Researcher: The surface this nanobody is meant to cover is a patch of helices and loops on a lactose/cellobiose-specific IIB subunit of the PTS system, from Erysipelotrichaceae.

The target sequence is: MKALIICQFAITSKNMITKVIQYAREHGNDISVECASVSEIAELPFENYQAVLLAPQVRNYLKNVTEKCAPLHIPVNSIDVVAYGLQDPEKVLNQIKKMLNHPL

The starting nanobody is: QVQLQESGGGLVQAGGSLRLSCAASGRINSDFIMGWFRQAPGTEREFVAAIWRRDDSTYYADSVKGRFTISIDKAKNTVYLQMNSLKPEDTAVYYCAAYDLDPHGPLIKYWGQGTQVTVSS

Modelled complex:
């Protein structure tokens, strides 16, 4: 299972993503996470992902990304702002798991 | 550099109310999230409530929804936690926290020194 996180600059969420991947590995979850910039939205291969999340700073792109992903039946949401700000890997992973278990 | 100072803790009977304050000093911009965490002895620090300065959106732990209200006075850089219908399980040291979500700056976490809240049955 692979999730995509979209942020202002691709590196902005890198520390949080590293924590989420490590937490998932330590707790037996087979979920990988990748990061992309909002500047890449037009060229992103959304079909390669099972869930797409936006960092809170770029949640104004939610409608645009949802329109691109809806034909692919890929769920899109913004990351919970508290979980993102705390870099809380458990809360972020739980949001991803909820999206993967309840696709569009 | 941001400094946070909590006040308003104390002893209260179950069912009672308290109002916590957290005054922030230093540079605070619109991308800061300010909020409250708590820690009871022998447990990990847990999230209570937060408010995002940019759009005033609020966030609550499930255990406090409907009983606690977070608010902000941006002119005073002060965040308040109104705690109603208090229960003995709300007993903890309450910490104010602040985070910078500015995509052009580092993520920064600031913590206050804590204020004790004790709810007796």
């Amino acid at each position: 299972m692979k999730a995509l996180i979209i942020c202002q600059f691709a590196i902005t969420s890198k520390n949080m993503i590293t924590k989420v991947i490590q937490y998932a590995r330590e707790h037996g979850n087979d979920i990988s996470v990748e990061c992309a910039s909002v500047s890449e939205i037009a060229e992103l291969p959304f079909e390669n992902y099972q869930a797409v999340l936006l960092a809170p700073q770029v949640r104004n792109y939610l409608k645009n990304v949802t329109e691109k992903c809806a034909p692919l039946h890929i769920p899109v949401n913004s990351i919970d702002v508290v979980a993102y700000g705390l870099q809380d890997p458990e809360k972020v992973l739980n949001q991803i798991k909820k999206m993967l278990n309840h696709p569009l | 550099q941001v400094q946070l100072q909590e006040s308003g803790g104390g002893l209260v009977q179950a069912g009672g109310s308290l109002r916590l304050s957290c005054a922030a000093s230093g540079r605070i911009n619109s991308d800061f999230i300010m909020g409250w965490f708590r820690q009871a002895p022998g447990t990990e620090r847990e999230f209570v409530a937060a408010i995002w300065r940019r759009d005033d959106s609020t966030y609550y732990a499930d255990s406090v929804k409907g009983r606690f209200t977070i608010s902000i006075d941006k002119a005073k850089n002060t965040v308040y936690l109104q705690m109603n219908s208090l229960k003995p399980e709300d007993t903890a040291v309450y910490y104010c926290a602040a985070y910078d979500l500015d995509p052009h700056g580092p993520l920064i976490k600031y913590w206050g020194q804590g204020t004790q809240v004790t709810v007796s049955s």

Modeller: The patch mixes hydrophobic side chains, polar groups and exposed backbone, and the starting binder cannot be placed on it reliably. Every structure and binding effect here, however believable, is computed rather than measured. Numbering runs sequentially along each chain, not by an antibody scheme.

Researcher: What does the substitution G105Y do in the binder's CDR3?

Modeller: It is predicted to improve binding, and this variant becomes the current lead. Y105 makes no consistent contact with the target, so contacts don't explain the gain. Replacing a flexible glycine may restrict the loop's shape.

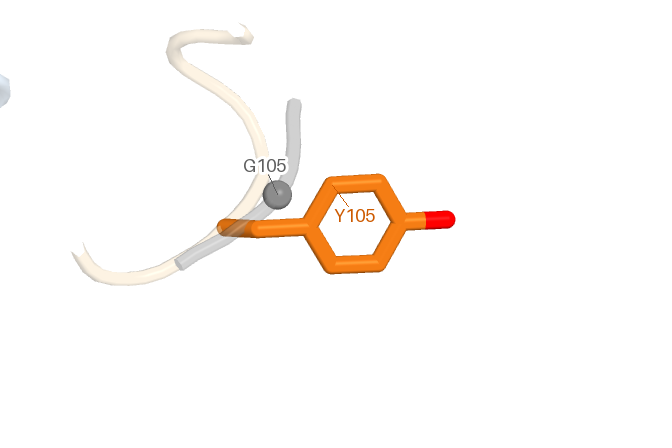
G105Y, with no target residue near enough to draw; in close-ups the old side chain is gray, the new one orange and target residues blue. Dashes in these pictures mark polar contacts in a single prediction; only those that persist from model to model count as bonds in the text.

Researcher: What about W52Y in CDR2 with L107V in CDR3?

Modeller: The pair is favored by the calculation, and both are kept. W52 lies against target P56 and R59, whereas Y52 meets P56 and V81. V107 retains the leucine's contact with target Q87 but not G85. Binder P103 gains a backbone hydrogen bond to target T12, while binder R54 loses one to the target's Q57 backbone. Smaller side chains may let the loops settle differently, but neither substitution can be credited alone.

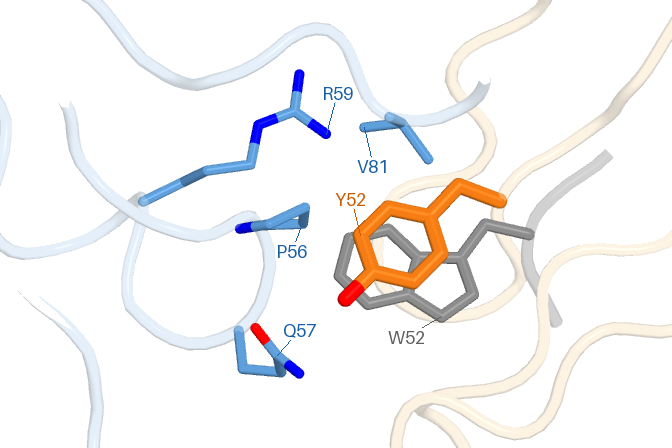
W52Y with target P56, Q57, R59 and V81.

Researcher: And Y52I at the same CDR2 position?

Modeller: That is predicted to impair binding severely, so tyrosine stays. Y52 rests against target P56 and V81, but the isoleucine variant has no reliable placement. A short, branched side chain probably cannot span that surface as a flat ring does.

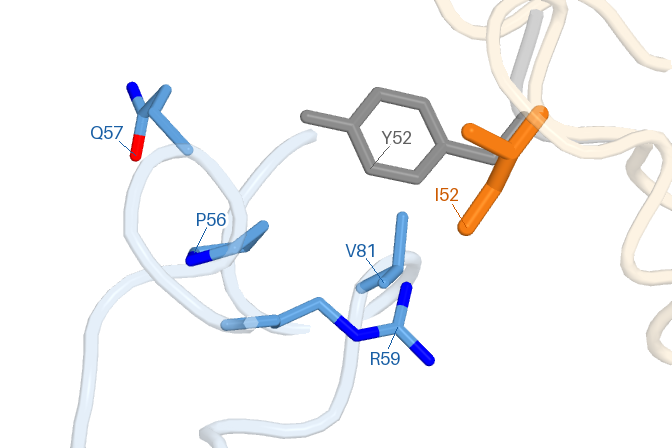
Y52I laid onto the earlier design's pose, with target P56, Q57, R59 and V81.

Researcher: How does D55N in CDR2 fare?

Modeller: The predicted effect is negative, and D55 remains. The aspartate forms a salt bridge with target R59, which the similarly sized but uncharged asparagine only grazes. Binder Y59 also loses its hydrogen bond to that arginine, suggesting that the charge helps position it for other partners.

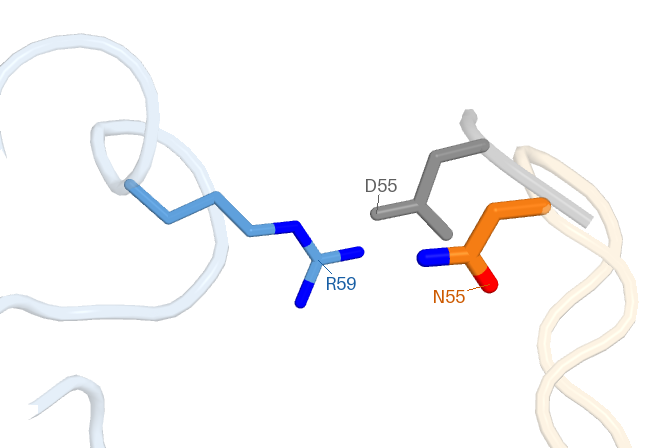
D55N with target R59.

Researcher: What happens with Y99T in CDR3?

Modeller: The variant is predicted to bind far more weakly and is dropped. Y99 covers target G85 and L86, whereas with threonine the binding arrangement becomes uncertain. A glycine leaves the target's backbone exposed, and threonine may be too small and polar to cover it.

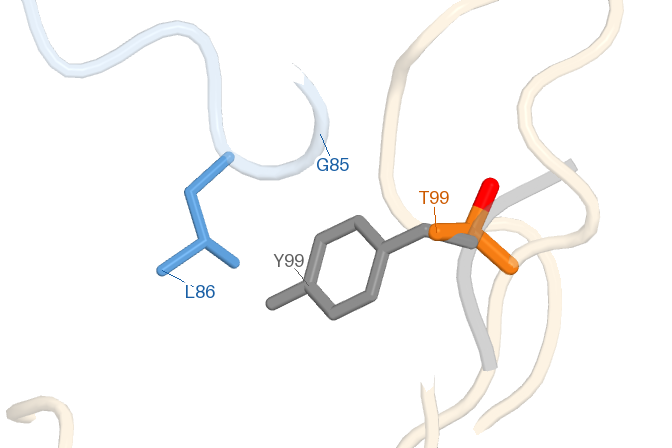
Y99T with target G85 and L86.

Researcher: Take I33L in CDR1 together with H104R in CDR3.

Modeller: The combination is predicted to be beneficial and becomes the current lead. I33 contacts target V81, while L33 reaches V82 as well. R104 lies against target F9, as the histidine does. Binder P103 picks up target Q57 as binder L101 loses its packing there, and binder K109 loses a hydrogen bond to the target's L86 backbone. Fuller coverage of the valines could help, as could arginine against an aromatic ring, but their shares are unknown.

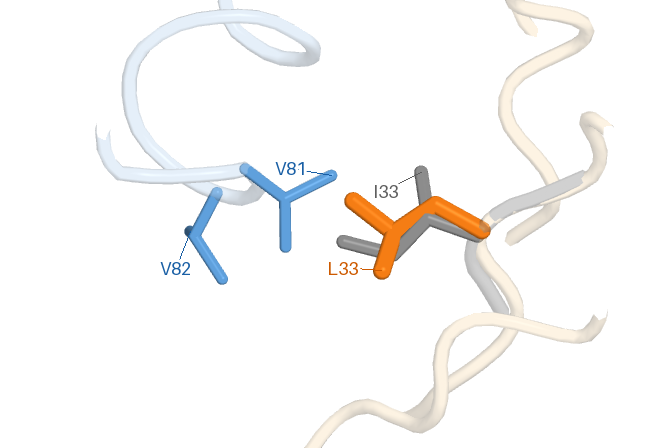
I33L with target V81 and V82.

Researcher: What does Y52L give in CDR2?

Modeller: It is strongly disfavored by the calculation, and tyrosine is retained. The ring's contacts with target P56 and V81 give way to a complex that cannot be modelled with confidence. Since leucine and isoleucine fare alike, hydrophobicity alone seems insufficient here.

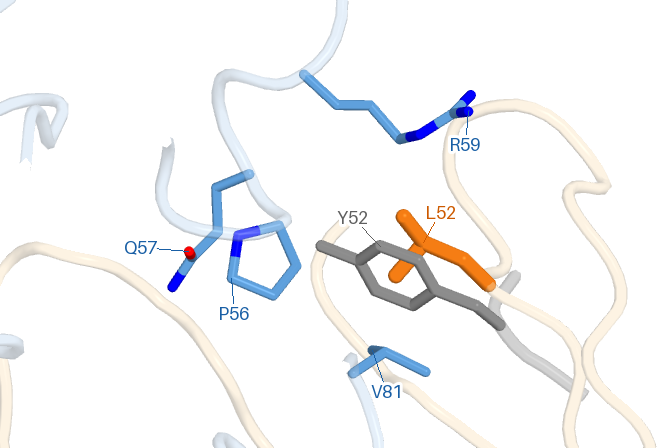
Y52L laid onto the earlier design's pose, with target P56, Q57, R59 and V81.

Researcher: Suppose Y59W in CDR2 comes with V107R in CDR3.

Modeller: The predicted effect is strongly negative, so neither is adopted. Binder W59 keeps the tyrosine's contacts with target V81 and V82 but loses its hydrogen bond to target R59. R107 still touches target Q87 and adds Y84, including a hydrogen bond to its backbone. Binder P103 loses its bond to target T12. The lost bonds may outweigh the new one, though either substitution could be responsible.

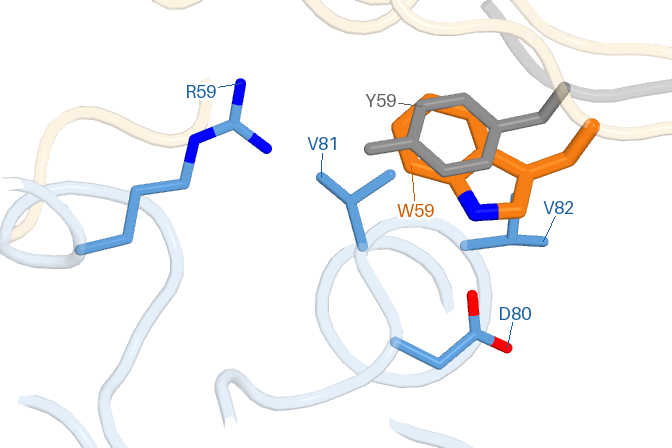
Y59W with target R59, D80, V81 and V82.

Researcher: And R54T with Y59S, both in CDR2?

Modeller: This variant is predicted to bind much more weakly and is set aside. R54 only brushes target P56 and Q57, and T54 makes no lasting contact. Binder S59 keeps target V82 but loses V81 and the hydrogen bond to target R59. Tyrosine's reach looks like the greater loss, although the pair cannot establish that.

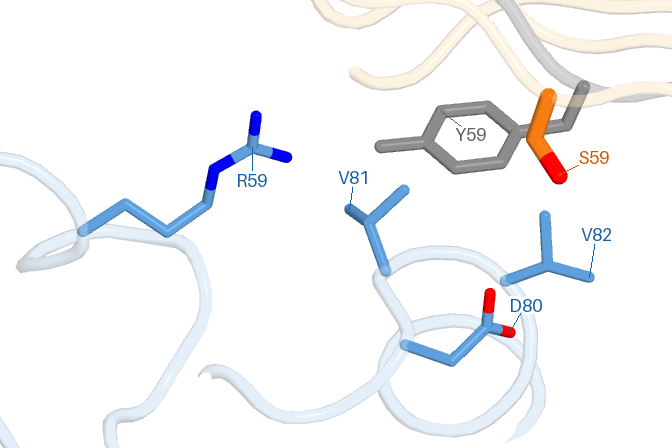
Y59S with target R59, D80, V81 and V82.

Researcher: What comes of L101S in CDR3?

Modeller: It is predicted to be highly deleterious, and leucine stays. L101 leans on target Y84 and hydrogen-bonds through its backbone to target Q57, while the serine variant has no dependable pose. Serine has the same backbone groups, so the missing hydrophobic side chain is the likely cause.

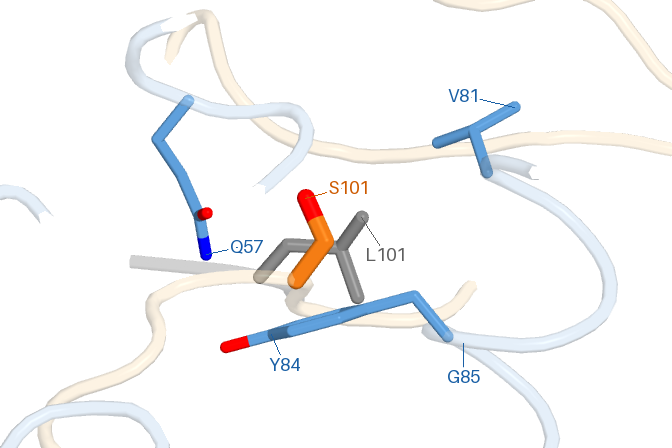
L101S laid onto the earlier design's pose, with target Q57, V81, Y84 and G85.

Researcher: How about D31I in CDR1?

Modeller: The calculation strongly disfavors it, so it is not kept. D31 touches target Q57, and with isoleucine the binder's placement is uncertain. That contact hardly explains so large an effect. A branched hydrophobic residue may suit this polar edge, or the loop's shape, poorly.

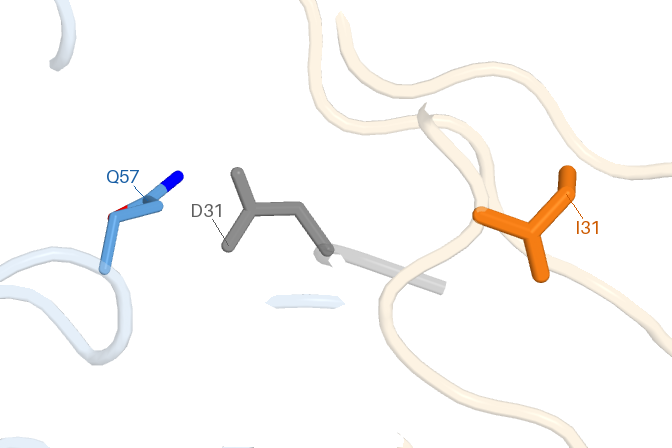
D31I laid onto the earlier design's pose, with target Q57.

Researcher: What is the effect of Y99I in CDR3?

Modeller: The variant is predicted to bind more tightly and takes over as the current lead. I99 keeps the tyrosine's contact with target G85 but gives up L86. Binder K109 now lies against L86 and regains the hydrogen bond to its backbone. Isoleucine may leave room for the lysine while offering more nonpolar cover than threonine.

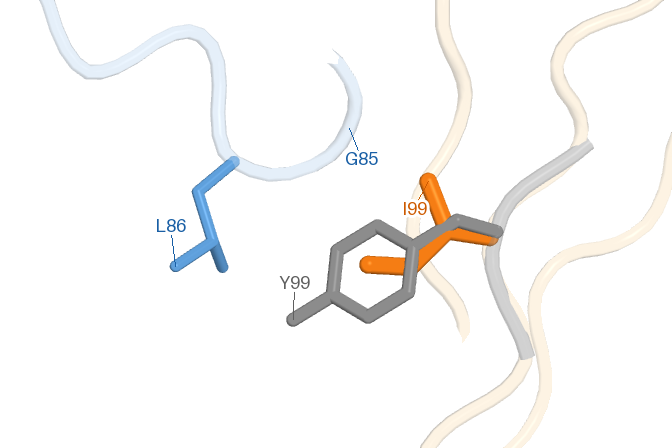
Y99I with target G85 and L86.

Researcher: And R104Y in CDR3?

Modeller: It is predicted to impair binding greatly, so arginine remains. R104 sits against target F9, whereas Y104 moves to I11 and makes a backbone hydrogen bond to N15. Binder P103 gains hydrogen bonds to target S13 and Y84 but leaves Q8 and F9, and binder P106 replaces L101 against target Y84. The loop appears to shift, with the new bonds failing to repay the lost packing.

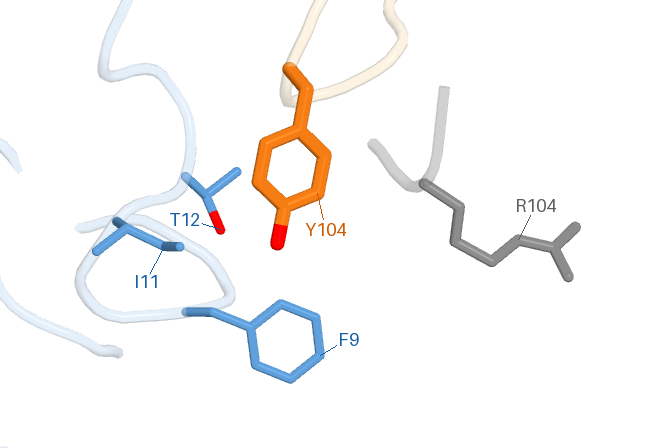
R104Y with the old binder laid onto the new pose, showing target F9, I11 and T12.

Researcher: Where does I99H in CDR3 leave things?

Modeller: Its predicted effect is negative, and isoleucine stays. H99 keeps the contact with target G85, adds a hydrogen bond to its backbone and reaches L86, but binder L33 loses target V82. Burying a polar ring and disturbing that neighboring contact may cost more than the bond returns.

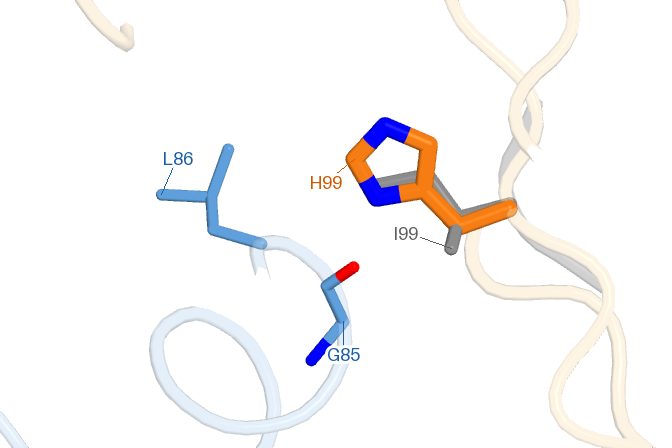
I99H with target G85 and L86.

Researcher: What about D31E in CDR1?

Modeller: That is predicted to be neutral, and the current lead stands. Both acids only skim target Q57. Binder R54 gains a hydrogen bond to the Q57 backbone without evident benefit, so the longer acid seems tolerated but unnecessary.

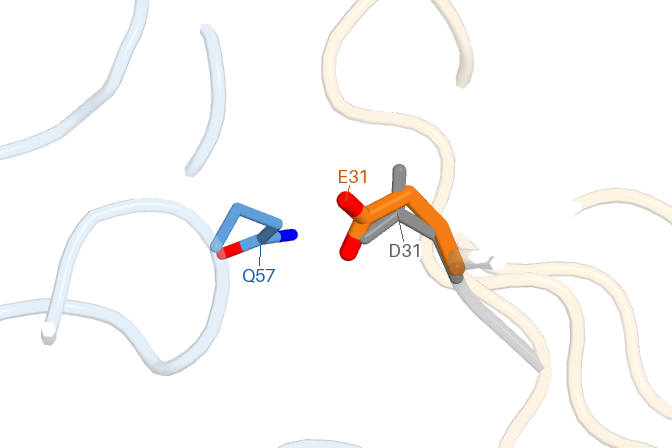
D31E with target Q57.

Researcher: How does I99S in CDR3 compare?

Modeller: It is predicted to bind far more weakly and is not carried forward. Isoleucine rests on target G85, which serine scarcely reaches. Together with the threonine result, this suggests that small polar side chains leave the spot poorly filled.

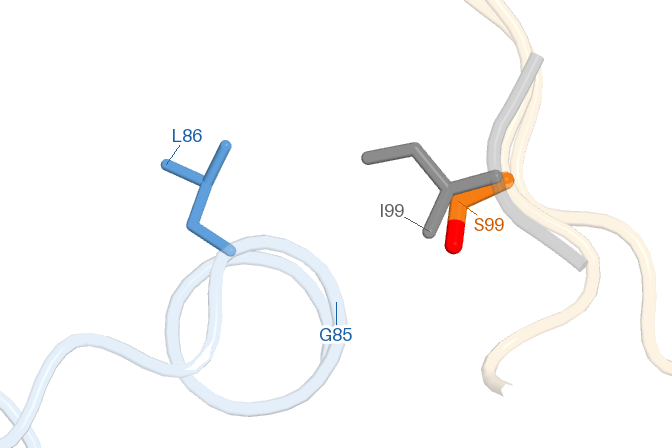
I99S with target G85 and L86.

Researcher: Consider D31S in CDR1 with K109Q in CDR3.

Modeller: Together they are predicted to improve binding, and both enter the current lead. S31 gives up the aspartate's faint contact with target Q57. K109 touches target L86 and bonds to its backbone, whereas Q109 bonds to the G85 backbone. Binder L101 regains packing against target Q57, and binder V107 adds target Y84 and G85. CDR3 seems to sit more snugly, though neither substitution is isolated.

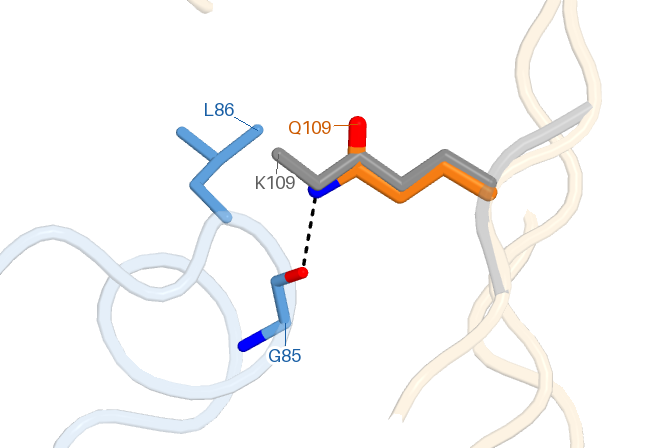
K109Q with target G85 and L86.

Researcher: What do P103E and Q109R do together in CDR3?

Modeller: They are predicted to be strongly deleterious, and neither is kept. P103 nestles against target Q8, F9 and Q57, with a backbone hydrogen bond to T12. E103 still touches F9 and Q57, and bonds instead to S13, Y84 and the backbone of Q8 and F9. R109 keeps the bond to target G85 and adds a backbone bond and packing at L86, while binder Y105 bonds through its backbone to target T12. However, binder L101 and V107 lose the packing they just gained. Burying charge or losing proline's rigidity could outweigh the extra hydrogen bonds.

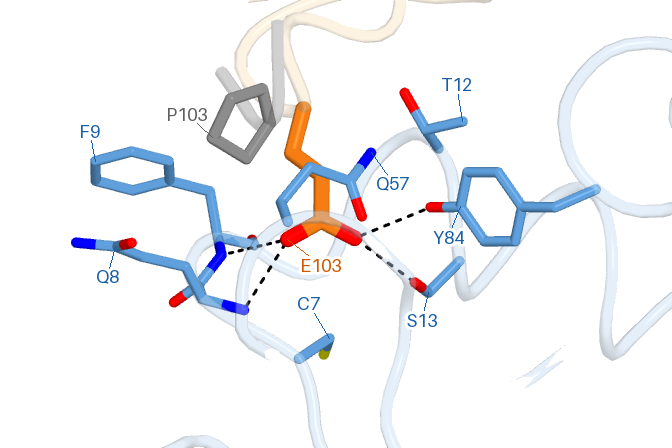
P103E with target C7, Q8, F9, T12, S13, Q57 and Y84.

Researcher: And Y52W with R54L in CDR2?

Modeller: The pair is predicted to be neutral, leaving the current lead unchanged. Y52 now contacts target P56, R59 and V81, and W52 adds Q57. L54 loses the arginine's contact with target Q57, and binder L101 loses its packing there too. Either aromatic ring seems acceptable, although opposing effects could be cancelling.

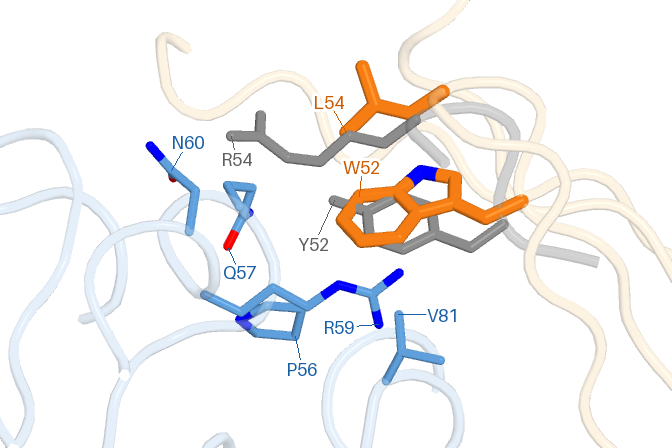
Y52W and R54L with target P56, Q57, R59, N60 and V81.

Researcher: Which design comes out best overall?

Modeller: It is the one carrying D31S, I33L, W52Y, Y99I, H104R, G105Y, L107V and K109Q. It is predicted to bind far more tightly than the start, and its interface is modelled with confidence.

Its sequence is: QVQLQESGGGLVQAGGSLRLSCAASGRINSSFLMGWFRQAPGTEREFVAAIYRRDDSTYYADSVKGRFTISIDKAKNTVYLQMNSLKPEDTAVYYCAAIDLDPRYPVIQYWGQGTQVTVSS

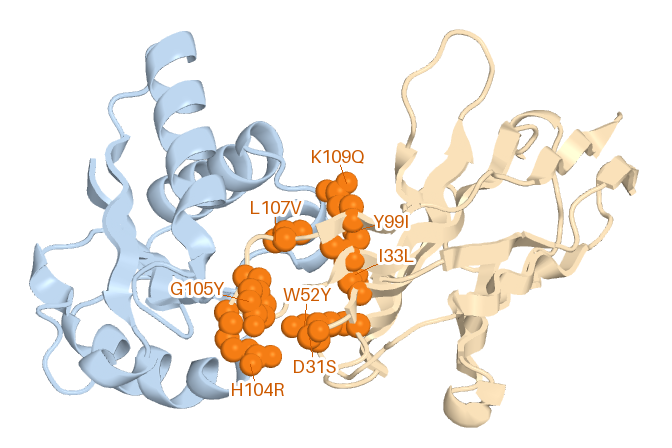
The final complex, with the target pale blue, the binder pale orange and side chains that differ from the start as orange spheres.

Researcher: So what does this target want from a binder?

Modeller: The predictions favor hydrophobic cover over the target's V81 to L86 stretch. Binder L33 and Y59 cover the valines, framework F47 and F37 meet V82 and L86, and L101, I99 and V107 cover Y84 and G85, with Q109 bonding to the G85 backbone. Around target P56 and R59, they favor an aromatic ring at binder position 52 and an acid at 55, with binder S57 and Y59 hydrogen-bonding to the arginine. At target F9, the favored design has proline at 103 and arginine at 104. Away from direct contact, tyrosine is preferred to glycine at 105.

The calculations argue against isoleucine or leucine at 52, asparagine at 55, small polar residues at 99 or 101, histidine at 99, isoleucine at 31 and tyrosine at 104. Replacing binder Y59 or P103 also looks risky, though that evidence comes only from paired substitutions. Extra hydrogen bonds are generally not favored when existing packing is lost in exchange.